Q: What is the target, and what is being designed against it?

A: The target is a YCII-related domain-containing protein from Sphingomonadales, possibly one domain of a longer chain. The binder is a nanobody, a single antibody domain with three variable loops, CDR1 to CDR3. Residues are numbered sequentially along each chain shown.

Target sequence: MASFIISLTYTAPIEQVDALMKDHVAWLKANHEDGHFFGWGRKVPREGGIILATGESRDAIAALAARDPFVAGGVAEAEVIEWAPSFLDDSIVGLQ

Starting binder, the first template: EVQLVESGGGLVQPGGSLRLSCAASDYIDSFAFIGWYRQAPGKGREFVAAITSSGSINYADSVKGRFTISRDNSKNTVYLQMNSLRAEDTAVYYCAASPKSQATPLYWGQGTQVTVSS

Predicted complex (target, then binder):
């Protein structure tokens, strides 16, 4: 298992993004239940989002991003960034 | 320039089957993923299925168990076998692919119409 960040950048007005938000959140929750996503939130300023993910490979994470209603609906572009954590504080899990 | 050409759409009764094909002008393995999106009249475009260069496959929940994506690398072609078709599957189906540097479908075909009607 490797660690990834999915960086989403909005490519449409916020109203169009918000119209897909319910479906996007459902996609986030489904991938959390499957053990792939373990954190997510909006960029500040609100120009996109960040998703913390684990998976077998960059290709596997890209395939999950293909399913994002924001990507499918044309309101966001996704970039997958692999990173090798040197340290993860246990308190990160409790940041909700 | 990457070109994707769909074929195989048509009119079919509920419960019927169709097979869509997508011929790519580049090797399938040059993409992060290649697959299918669809757009019904008055609806937003939604994901259907995709396959990666490593062979990983993802389906939308609404099509699992009914649709099968596959590829033939020797023909640079991706297929979507659609079984047990329903009225709600009526849409224009687009082949789409992401370059390896991204996870966004940037290359799109022209679309092929699938109509499920009694």
């Amino acid at each position: 298992m490797a660690s990834f960040i999915i960086s989403l950048t909005y490519t449409a007005p916020i109203e169009q993004v918000d119209a897909l938000m319910k479906d996007h959140v459902a996609w986030l929750k489904a991938n959390h239940e499957d053990g792939h996503f373990f954190g997510w939130g909006r960029k500040v300023p609100r120009e996109g989002g960040i998703i913390l993910a684990t998976g077998e490979s960059r290709d596997a994470i890209a395939a999950l991003a293909a399913r994002d209603p924001f990507v499918a609906g044309g309101v966001a572009e996704a970039e997958v960034i692999e990173w090798a954590p040197s340290f993860l504080d246990d308190s990160i899990v409790g940041l909700q | 320039e990457v070109q994707l050409v769909e074929s195989g759409g048509g009119l079919v009764q509920p419960g019927g089957s169709l097979r869509l094909s997508c011929a790519a002008s580049d090797y399938i393995d040059s993409f992060a993923f290649i697959g299918w999106y669809r757009q019904a009249p008055g609806k937003g475009r939604e994901f259907v299925a995709a396959i990666t260069s490593s062979g990983s496959i993802n389906y939308a929940d609404s099509v699992k168990g009914r649709f099968t994506i596959s590829r033939d690398n020797s023909k640079n072609t991706v297929y979507l076998q659609m079984n047990s078709l329903r009225a709600e599957d009526t849409a224009v189906y687009y082949c789409a692919a992401s370059p390896k540097s991204q996870a966004t479908p940037l290359y799109w075909g022209q679309g092929t119409q699938v109509t499920v009607s009694s």

Q: Where does the binder sit, and how far can the picture be trusted?

A: It covers a helical stretch of the target from Arg58 to Gly73 and the neighboring strand from Ala76 to Val80. The surface is rich in small alanines, with charges that include Arg58, Asp59 and Arg67. All structures and outcomes here are computed, not measured, and whether any design really binds is unknown.

Q: What does F33N+N58D do to the predicted strength of the complex? In the template, the binder's Phe33 in CDR1 lies against the target's Ala62 and Ala66, while Asn58 in CDR2 rests on Ala63 and Arg67.

A: It is predicted to weaken it greatly, so the template stays. The model finds no clear placement for the variant, and no new contacts can be read. Asparagine is smaller and more polar than phenylalanine, which probably suits the alanines less, but the pair doesn't show which mutation matters.

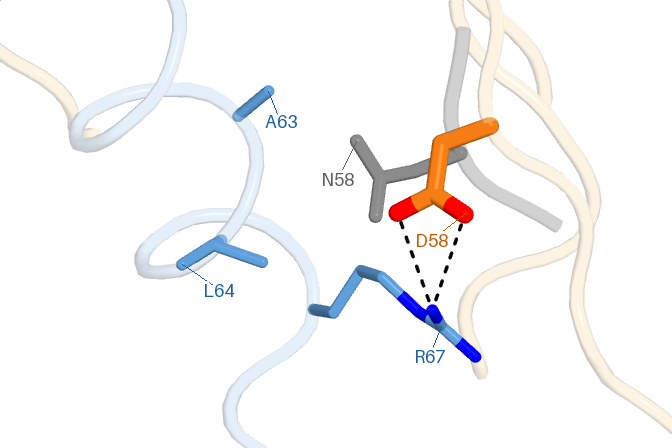
Close-up of N58D, with the old binder side chain in gray, the new one in orange and the target's Ala63, Leu64 and Arg67 in blue. Dashes in these pictures mark polar contacts in a single prediction; the description keeps to bonds found in a majority of the models.

Q: Would the A103S variant be predicted to bind the target weaker than the template, or stronger? The binder's Ala103, in CDR3, nestles against the target's Ala62 and Ala78, and its backbone hydrogen-bonds with the backbone of Ala78.

A: Weaker, most likely, and by a wide margin; the template is kept. The predicted pose is too uncertain to show what Ser103 touches. A likely reason is that serine brings a polar group to a spot where alanine offers only a small, nonpolar one.

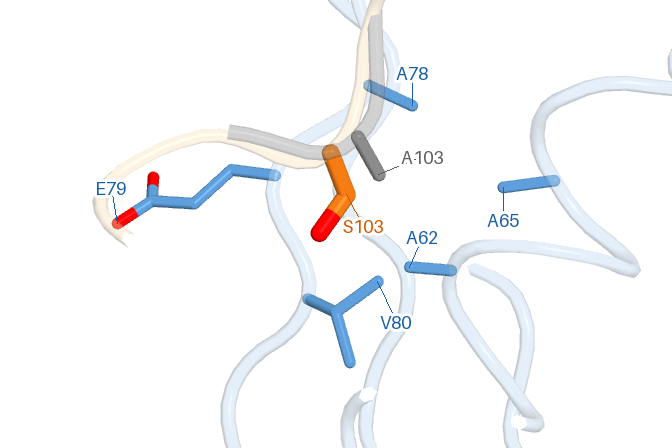
Close-up of A103S, with the target's Ala62, Ala65, Ala78, Glu79 and Val80.

Q: I'm curious whether S101D+Q102P is predicted to hold the target more firmly than the template does. Both residues are in the binder's CDR3: Ser101 has no steady contact with the target, and Gln102 only grazes Ala78.

A: No, far less firmly, by prediction, and the template is unchanged. No reliable placement emerges for Asp101 or Pro102. The old contacts are too slight to explain so large a loss, and the two mutations can't be separated.

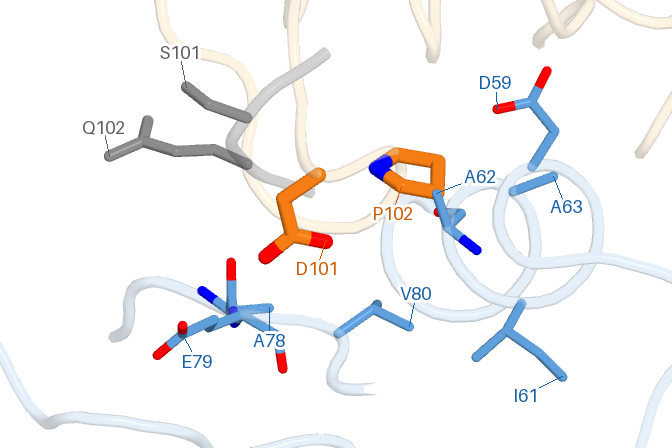
Close-up of S101D and Q102P, the variant laid onto the earlier design's pose, with the target's Asp59, Ile61, Ala62, Ala63, Ala78, Glu79 and Val80.

Q: What does A103F do to the predicted strength of the complex? The template's Ala103 again starts out against the target's Ala62 and Ala78, with its backbone paired to that of Ala78.

A: A large weakening is predicted, and Ala103 remains in the template. The model can't place Phe103 with confidence. Phenylalanine is nonpolar like alanine but much bulkier, so a lack of room is the likely problem.

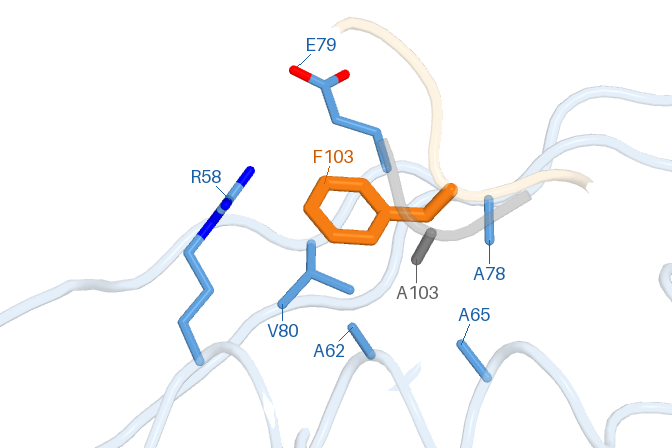
Close-up of A103F, with the target's Arg58, Ala62, Ala65, Ala78, Glu79 and Val80.

Q: Would the Q102S+A103I variant be predicted to bind the target weaker than the template, or stronger? In the binder's CDR3, Gln102 lightly meets the target's Ala78, and Ala103 sits against Ala62 and Ala78 with its backbone hydrogen-bonded to Ala78.

A: Much weaker, most likely, so neither mutation is carried forward. The new contacts can't be read from an unsettled pose. Isoleucine is bulkier than alanine, which may crowd the site, though this variant can't rule out a part for Ser102.

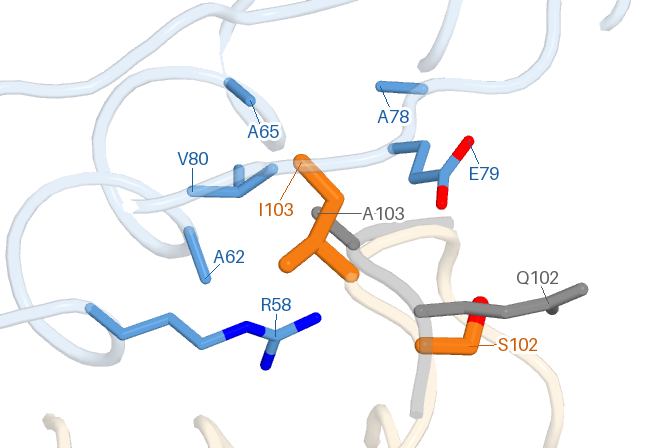
Close-up of Q102S and A103I, with the target's Arg58, Ala62, Ala65, Ala78, Glu79 and Val80.

Q: Is I28L+A32S+Q102S predicted to hold the target more firmly than the template does? In the binder's CDR1, Ile28 has no steady target contact and Ala32 brushes Asp59 and Ala62; in CDR3, Gln102 brushes Ala78.

A: Yes, more firmly, by prediction, and this variant becomes the template. The three new residues touch the target much as the old ones did. The visible gain is elsewhere: the binder's Lys100 now forms a salt bridge with the target's Asp59. That attraction may help, but no single mutation can be credited.

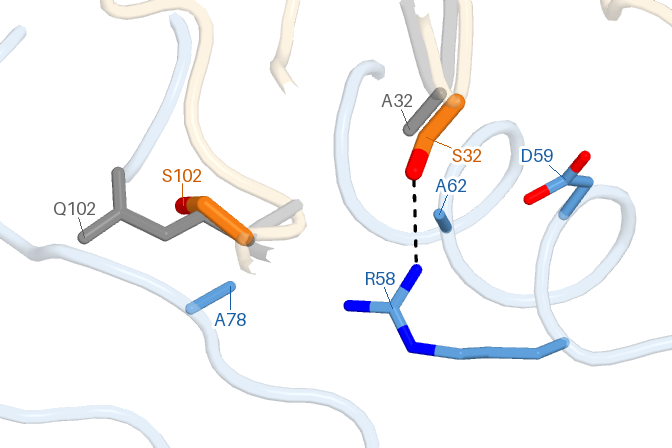
Close-up of A32S and Q102S, with the target's Arg58, Asp59, Ala62 and Ala78.

Q: What does F31Y+S32R+S101L do to the predicted strength of the complex? Phe31 in the binder's CDR1 makes no steady target contact, its neighbor Ser32 lightly meets Asp59 and Ala62, and Ser101 in CDR3 lightly meets Arg58.

A: It is predicted to weaken it greatly, and the template holds. No dependable pose shows where the new side chains go. Arg32 may bring an unwelcome positive charge near the target's Arg58, but with three mutations together that remains a guess.

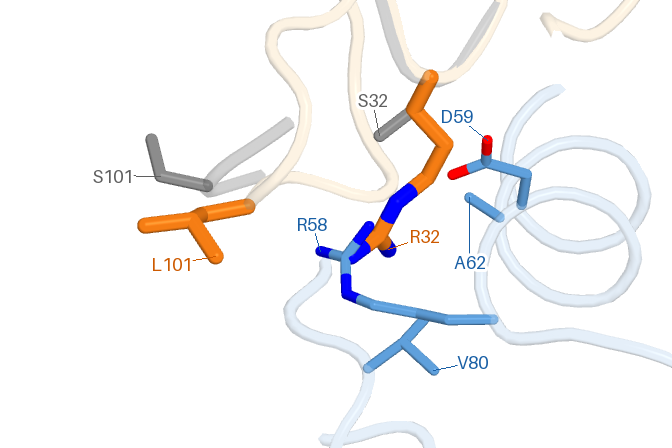
Close-up of S32R and S101L, the variant laid onto the earlier design's pose, with the target's Arg58, Asp59, Ala62 and Val80.

Q: Would the T52S+T104S+P105A variant be predicted to bind the target weaker than the template, or stronger? The binder's Thr52, in CDR2, lies against Asp59. In CDR3, Thr104 lies against Glu77 and its side chain hydrogen-bonds to the backbone of Ala78, while Pro105 covers Val71.

A: Weaker, most likely, by a large margin, so all three old residues stay. The variant's contacts are unresolved. Each new side chain is smaller than the one it replaces, so lost packing is a plausible cause, shared among the three in unknown proportion.

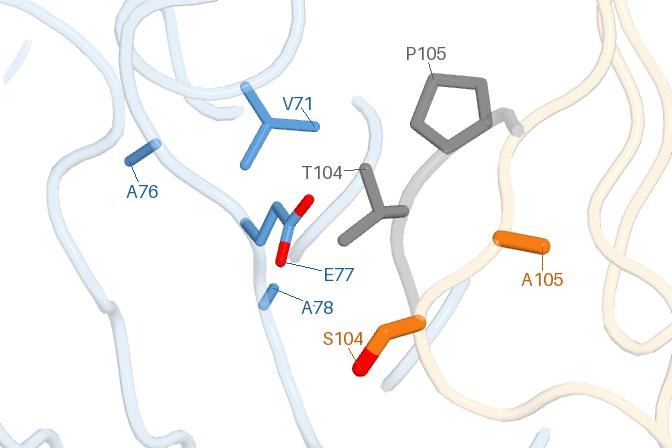
Close-up of T104S and P105A, the variant laid onto the earlier design's pose, with the target's Val71, Ala76, Glu77 and Ala78.

Q: I'd like to know whether S32A+F33I is predicted to hold the target more firmly than the template does. In the binder's CDR1, Ser32 lightly touches Asp59 and Ala62, and Phe33 lies across Ala62 and Ala66.

A: No, less firmly, by prediction, and the template is retained. Ala32 has no steady contact and Ile33 reaches only Ala62. The binder's Ser54 gains hydrogen bonds to Asp59, but Lys100 loses its salt bridge there and Pro105 leaves Val71. The smaller, non-aromatic Ile33 probably covers the alanines less well, though Ala32 may contribute.

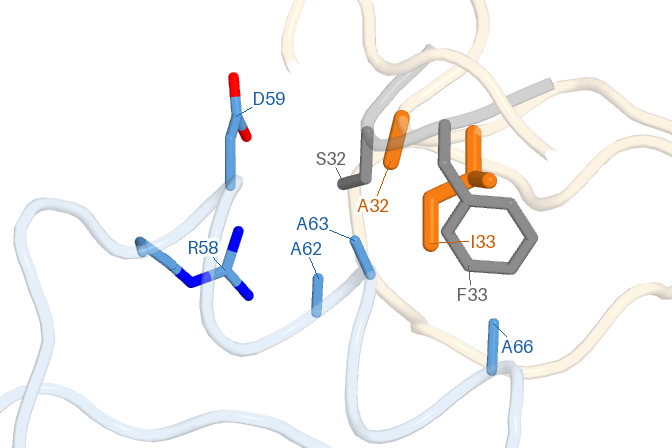
Close-up of S32A and F33I, with the target's Arg58, Asp59, Ala62, Ala63 and Ala66.

Q: What does A103W do to the predicted strength of the complex? The binder's Ala103 still fits against the target's Ala62 and Ala78, its backbone bonded to that of Ala78.

A: The prediction is a large weakening, and the template keeps Ala103. Trp103 has no trustworthy placement. Its bulk is the likely trouble where the old side chain is so small.

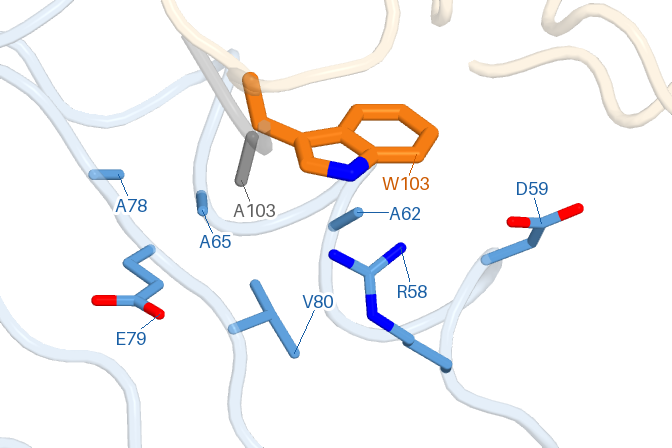
Close-up of A103W, with the target's Arg58, Asp59, Ala62, Ala65, Ala78, Glu79 and Val80.

Q: Would the S102R+P105A variant be predicted to bind the target weaker than the template, or stronger? Both positions are in the binder's CDR3, where Ser102 skims Ala78 and Pro105 covers Val71.

A: Much weaker, most likely; the template goes on unaltered. The model gives no clear new contacts. Ala105 has less nonpolar surface to offer Val71, which may cost something, but the effect of Arg102 can't be told apart from it.

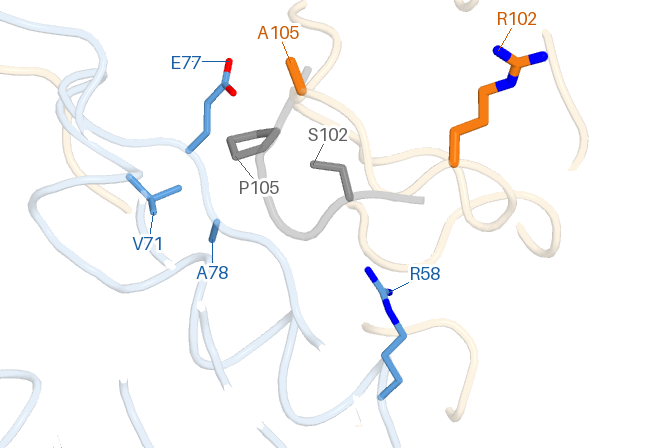
Close-up of S102R and P105A, the variant laid onto the earlier design's pose, with the target's Arg58, Val71, Glu77 and Ala78.

Q: Is Y59W predicted to hold the target more firmly than the template does? The binder's Tyr59, in CDR2, meets the target's Arg67 through a hydrogen bond from its backbone, not its side chain.

A: Yes, more firmly, by prediction, and Trp59 enters the template. The backbone hydrogen bond to Arg67 remains. The binder's Lys64 no longer sits close to Arg67, which may ease a repulsion between two positive charges, but the contacts don't fully explain the gain.

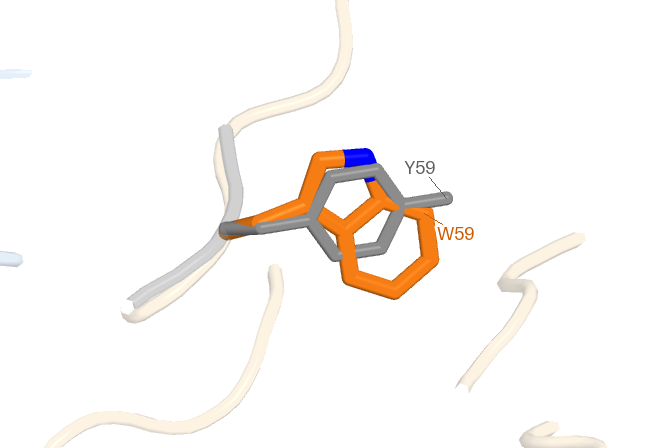
Close-up of Y59W, where no target residue is close enough to be drawn.

Q: What does F33Y+N58D+A103S do to the predicted strength of the complex? In the binder, Phe33 lies on the target's Ala62 and Ala66, Asn58 on Ala63 and Arg67, and Ala103 on Ala62 and Ala78, with its backbone bonded to Ala78.

A: It is predicted to weaken it greatly, so the template stands. Tyr33 keeps both alanines, and Asp58 forms a salt bridge with Arg67 but leaves Ala63. Ser103 merely grazes Glu79, losing its packing and its backbone bond to Ala78. Ser32 and Pro105 gain contacts with Asp59 and Glu77, while Phe47 leaves Ala66, Thr52 leaves Asp59 and Trp59 loses its bond to Arg67. The loss of Ala103's contacts probably weighs heavily, though three mutations are mixed here.

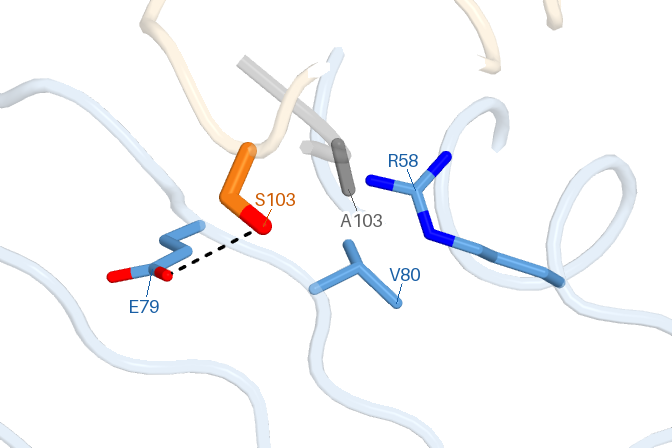
Close-up of A103S, the old binder laid onto the new pose, with the target's Arg58, Glu79 and Val80.

Q: Would the N58D+S98I variant be predicted to bind the target weaker than the template, or stronger? The binder's Asn58 touches Ala63 and Arg67, while Ser98, in CDR3, has no steady target contact.

A: Weaker, most likely, and by a wide margin; neither mutation is kept. Asp58 gains a salt bridge with Arg67 but loses Ala63. Ile98 now presses on Ala62, while Phe33 loses that residue and Phe47 loses Ala66. Ser32 trades its hydrogen bond to Asp59 for packing against it. The larger Ile98 may disturb the neighboring contacts, but the pair doesn't isolate it.

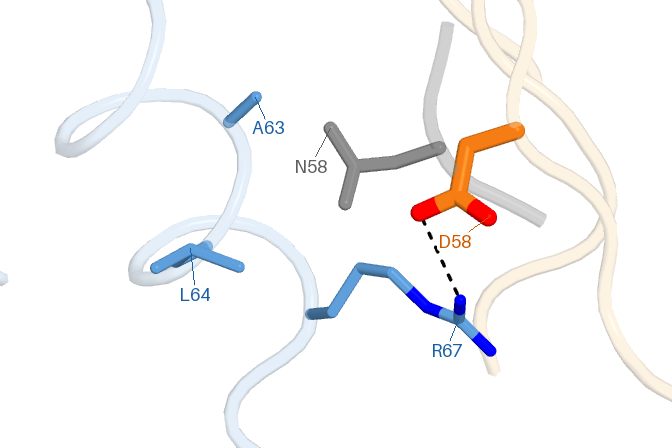
Close-up of N58D, with the target's Ala63, Leu64 and Arg67.

Q: I'm curious whether F33Y+N58D is predicted to hold the target more firmly than the template does. The binder's Phe33 rests on Ala62 and Ala66, and Asn58 on Ala63 and Arg67.

A: Yes, more firmly, by prediction, and both mutations join the template. Tyr33 now also reaches Ala63, and Asp58 keeps its old contacts while adding a salt bridge with Arg67. Ser32 loses its hydrogen bond to Asp59. The opposite charges of Asp58 and Arg67 probably help, though the pair shares the credit. Adding A103S to this same pair gave the large predicted loss seen earlier, which isolates the harm of Ser103 in this setting.

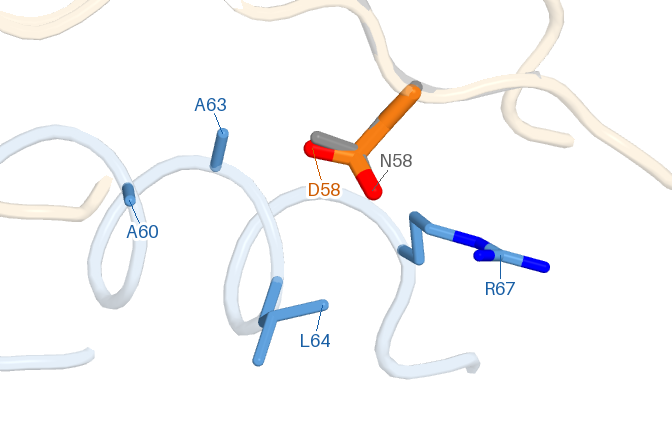
Close-up of N58D, with the target's Ala60, Ala63, Leu64 and Arg67.

Q: What does S32K+A103F do to the predicted strength of the complex? The binder's Ser32 hydrogen-bonds to the target's Arg58, and Ala103 keeps its place against Ala62 and Ala78, with its backbone bonded to Ala78.

A: A large weakening is predicted, and the template is unchanged. No settled pose shows the new contacts. Phe103 is again probably too bulky, and Lys32 may repel Arg58, but their shares are unknown.

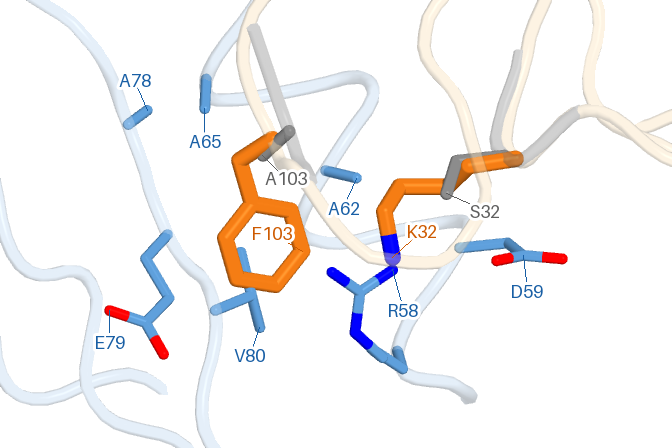
Close-up of S32K and A103F, the variant laid onto the earlier design's pose, with the target's Arg58, Asp59, Ala62, Ala65, Ala78, Glu79 and Val80.

Q: Which design is the overall best?

A: It is the template carrying I28L+A32S+F33Y+N58D+Y59W+Q102S, predicted to bind far more strongly than the starting binder.

Final binder sequence: EVQLVESGGGLVQPGGSLRLSCAASDYLDSFSYIGWYRQAPGKGREFVAAITSSGSIDWADSVKGRFTISRDNSKNTVYLQMNSLRAEDTAVYYCAASPKSSATPLYWGQGTQVTVSS

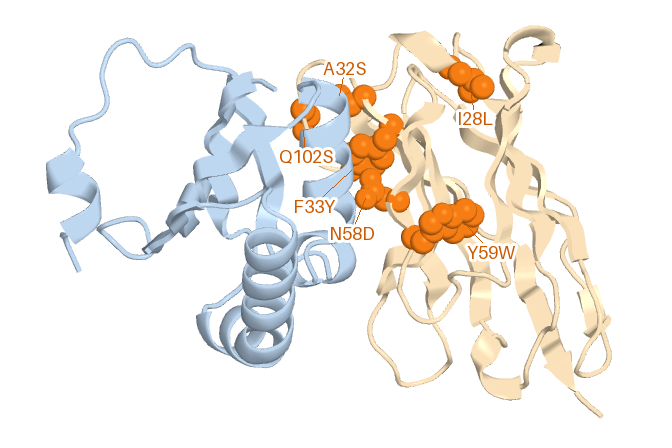
The whole final complex, with the target in pale blue, the binder in pale orange and the side chains that differ from the start as orange spheres.

Q: What does this target want from a binder?

A: The predictions favor a small, nonpolar residue at position 103: alanine fits between Ala62 and Ala78, while serine, phenylalanine and tryptophan each lose badly on their own, and isoleucine loses alongside Q102S. Position 33 favors a broad aromatic side chain over the helix alanines. Phenylalanine and tyrosine both appear in leading designs; asparagine and isoleucine appear only in weaker variants, each with a second mutation.

Charge should answer charge. Asp58 and Asp61 pair with the target's Arg67, and Lys100 pairs with Asp59. Asp58 is never tested alone, and it doesn't rescue variants that also carry F33N, A103S or S98I. At position 32, small serine looks suitable, while arginine and lysine, near Arg58, occur only in losing combinations. Trp59 is favored over tyrosine by a direct test, for reasons the contacts leave partly open.

The far end of CDR3 seems worth preserving: Thr104 holds Glu77 and the backbone of Ala78, and Pro105 covers Val71. Trimming them goes with a lower predicted strength, though always with other mutations present. Tyr37, Arg45 and Phe47 also hold the helix side in the model, but no variant tests them. Above all, the predictions advise against bulk or added polarity at position 103, and against giving up the aromatic ring at position 33.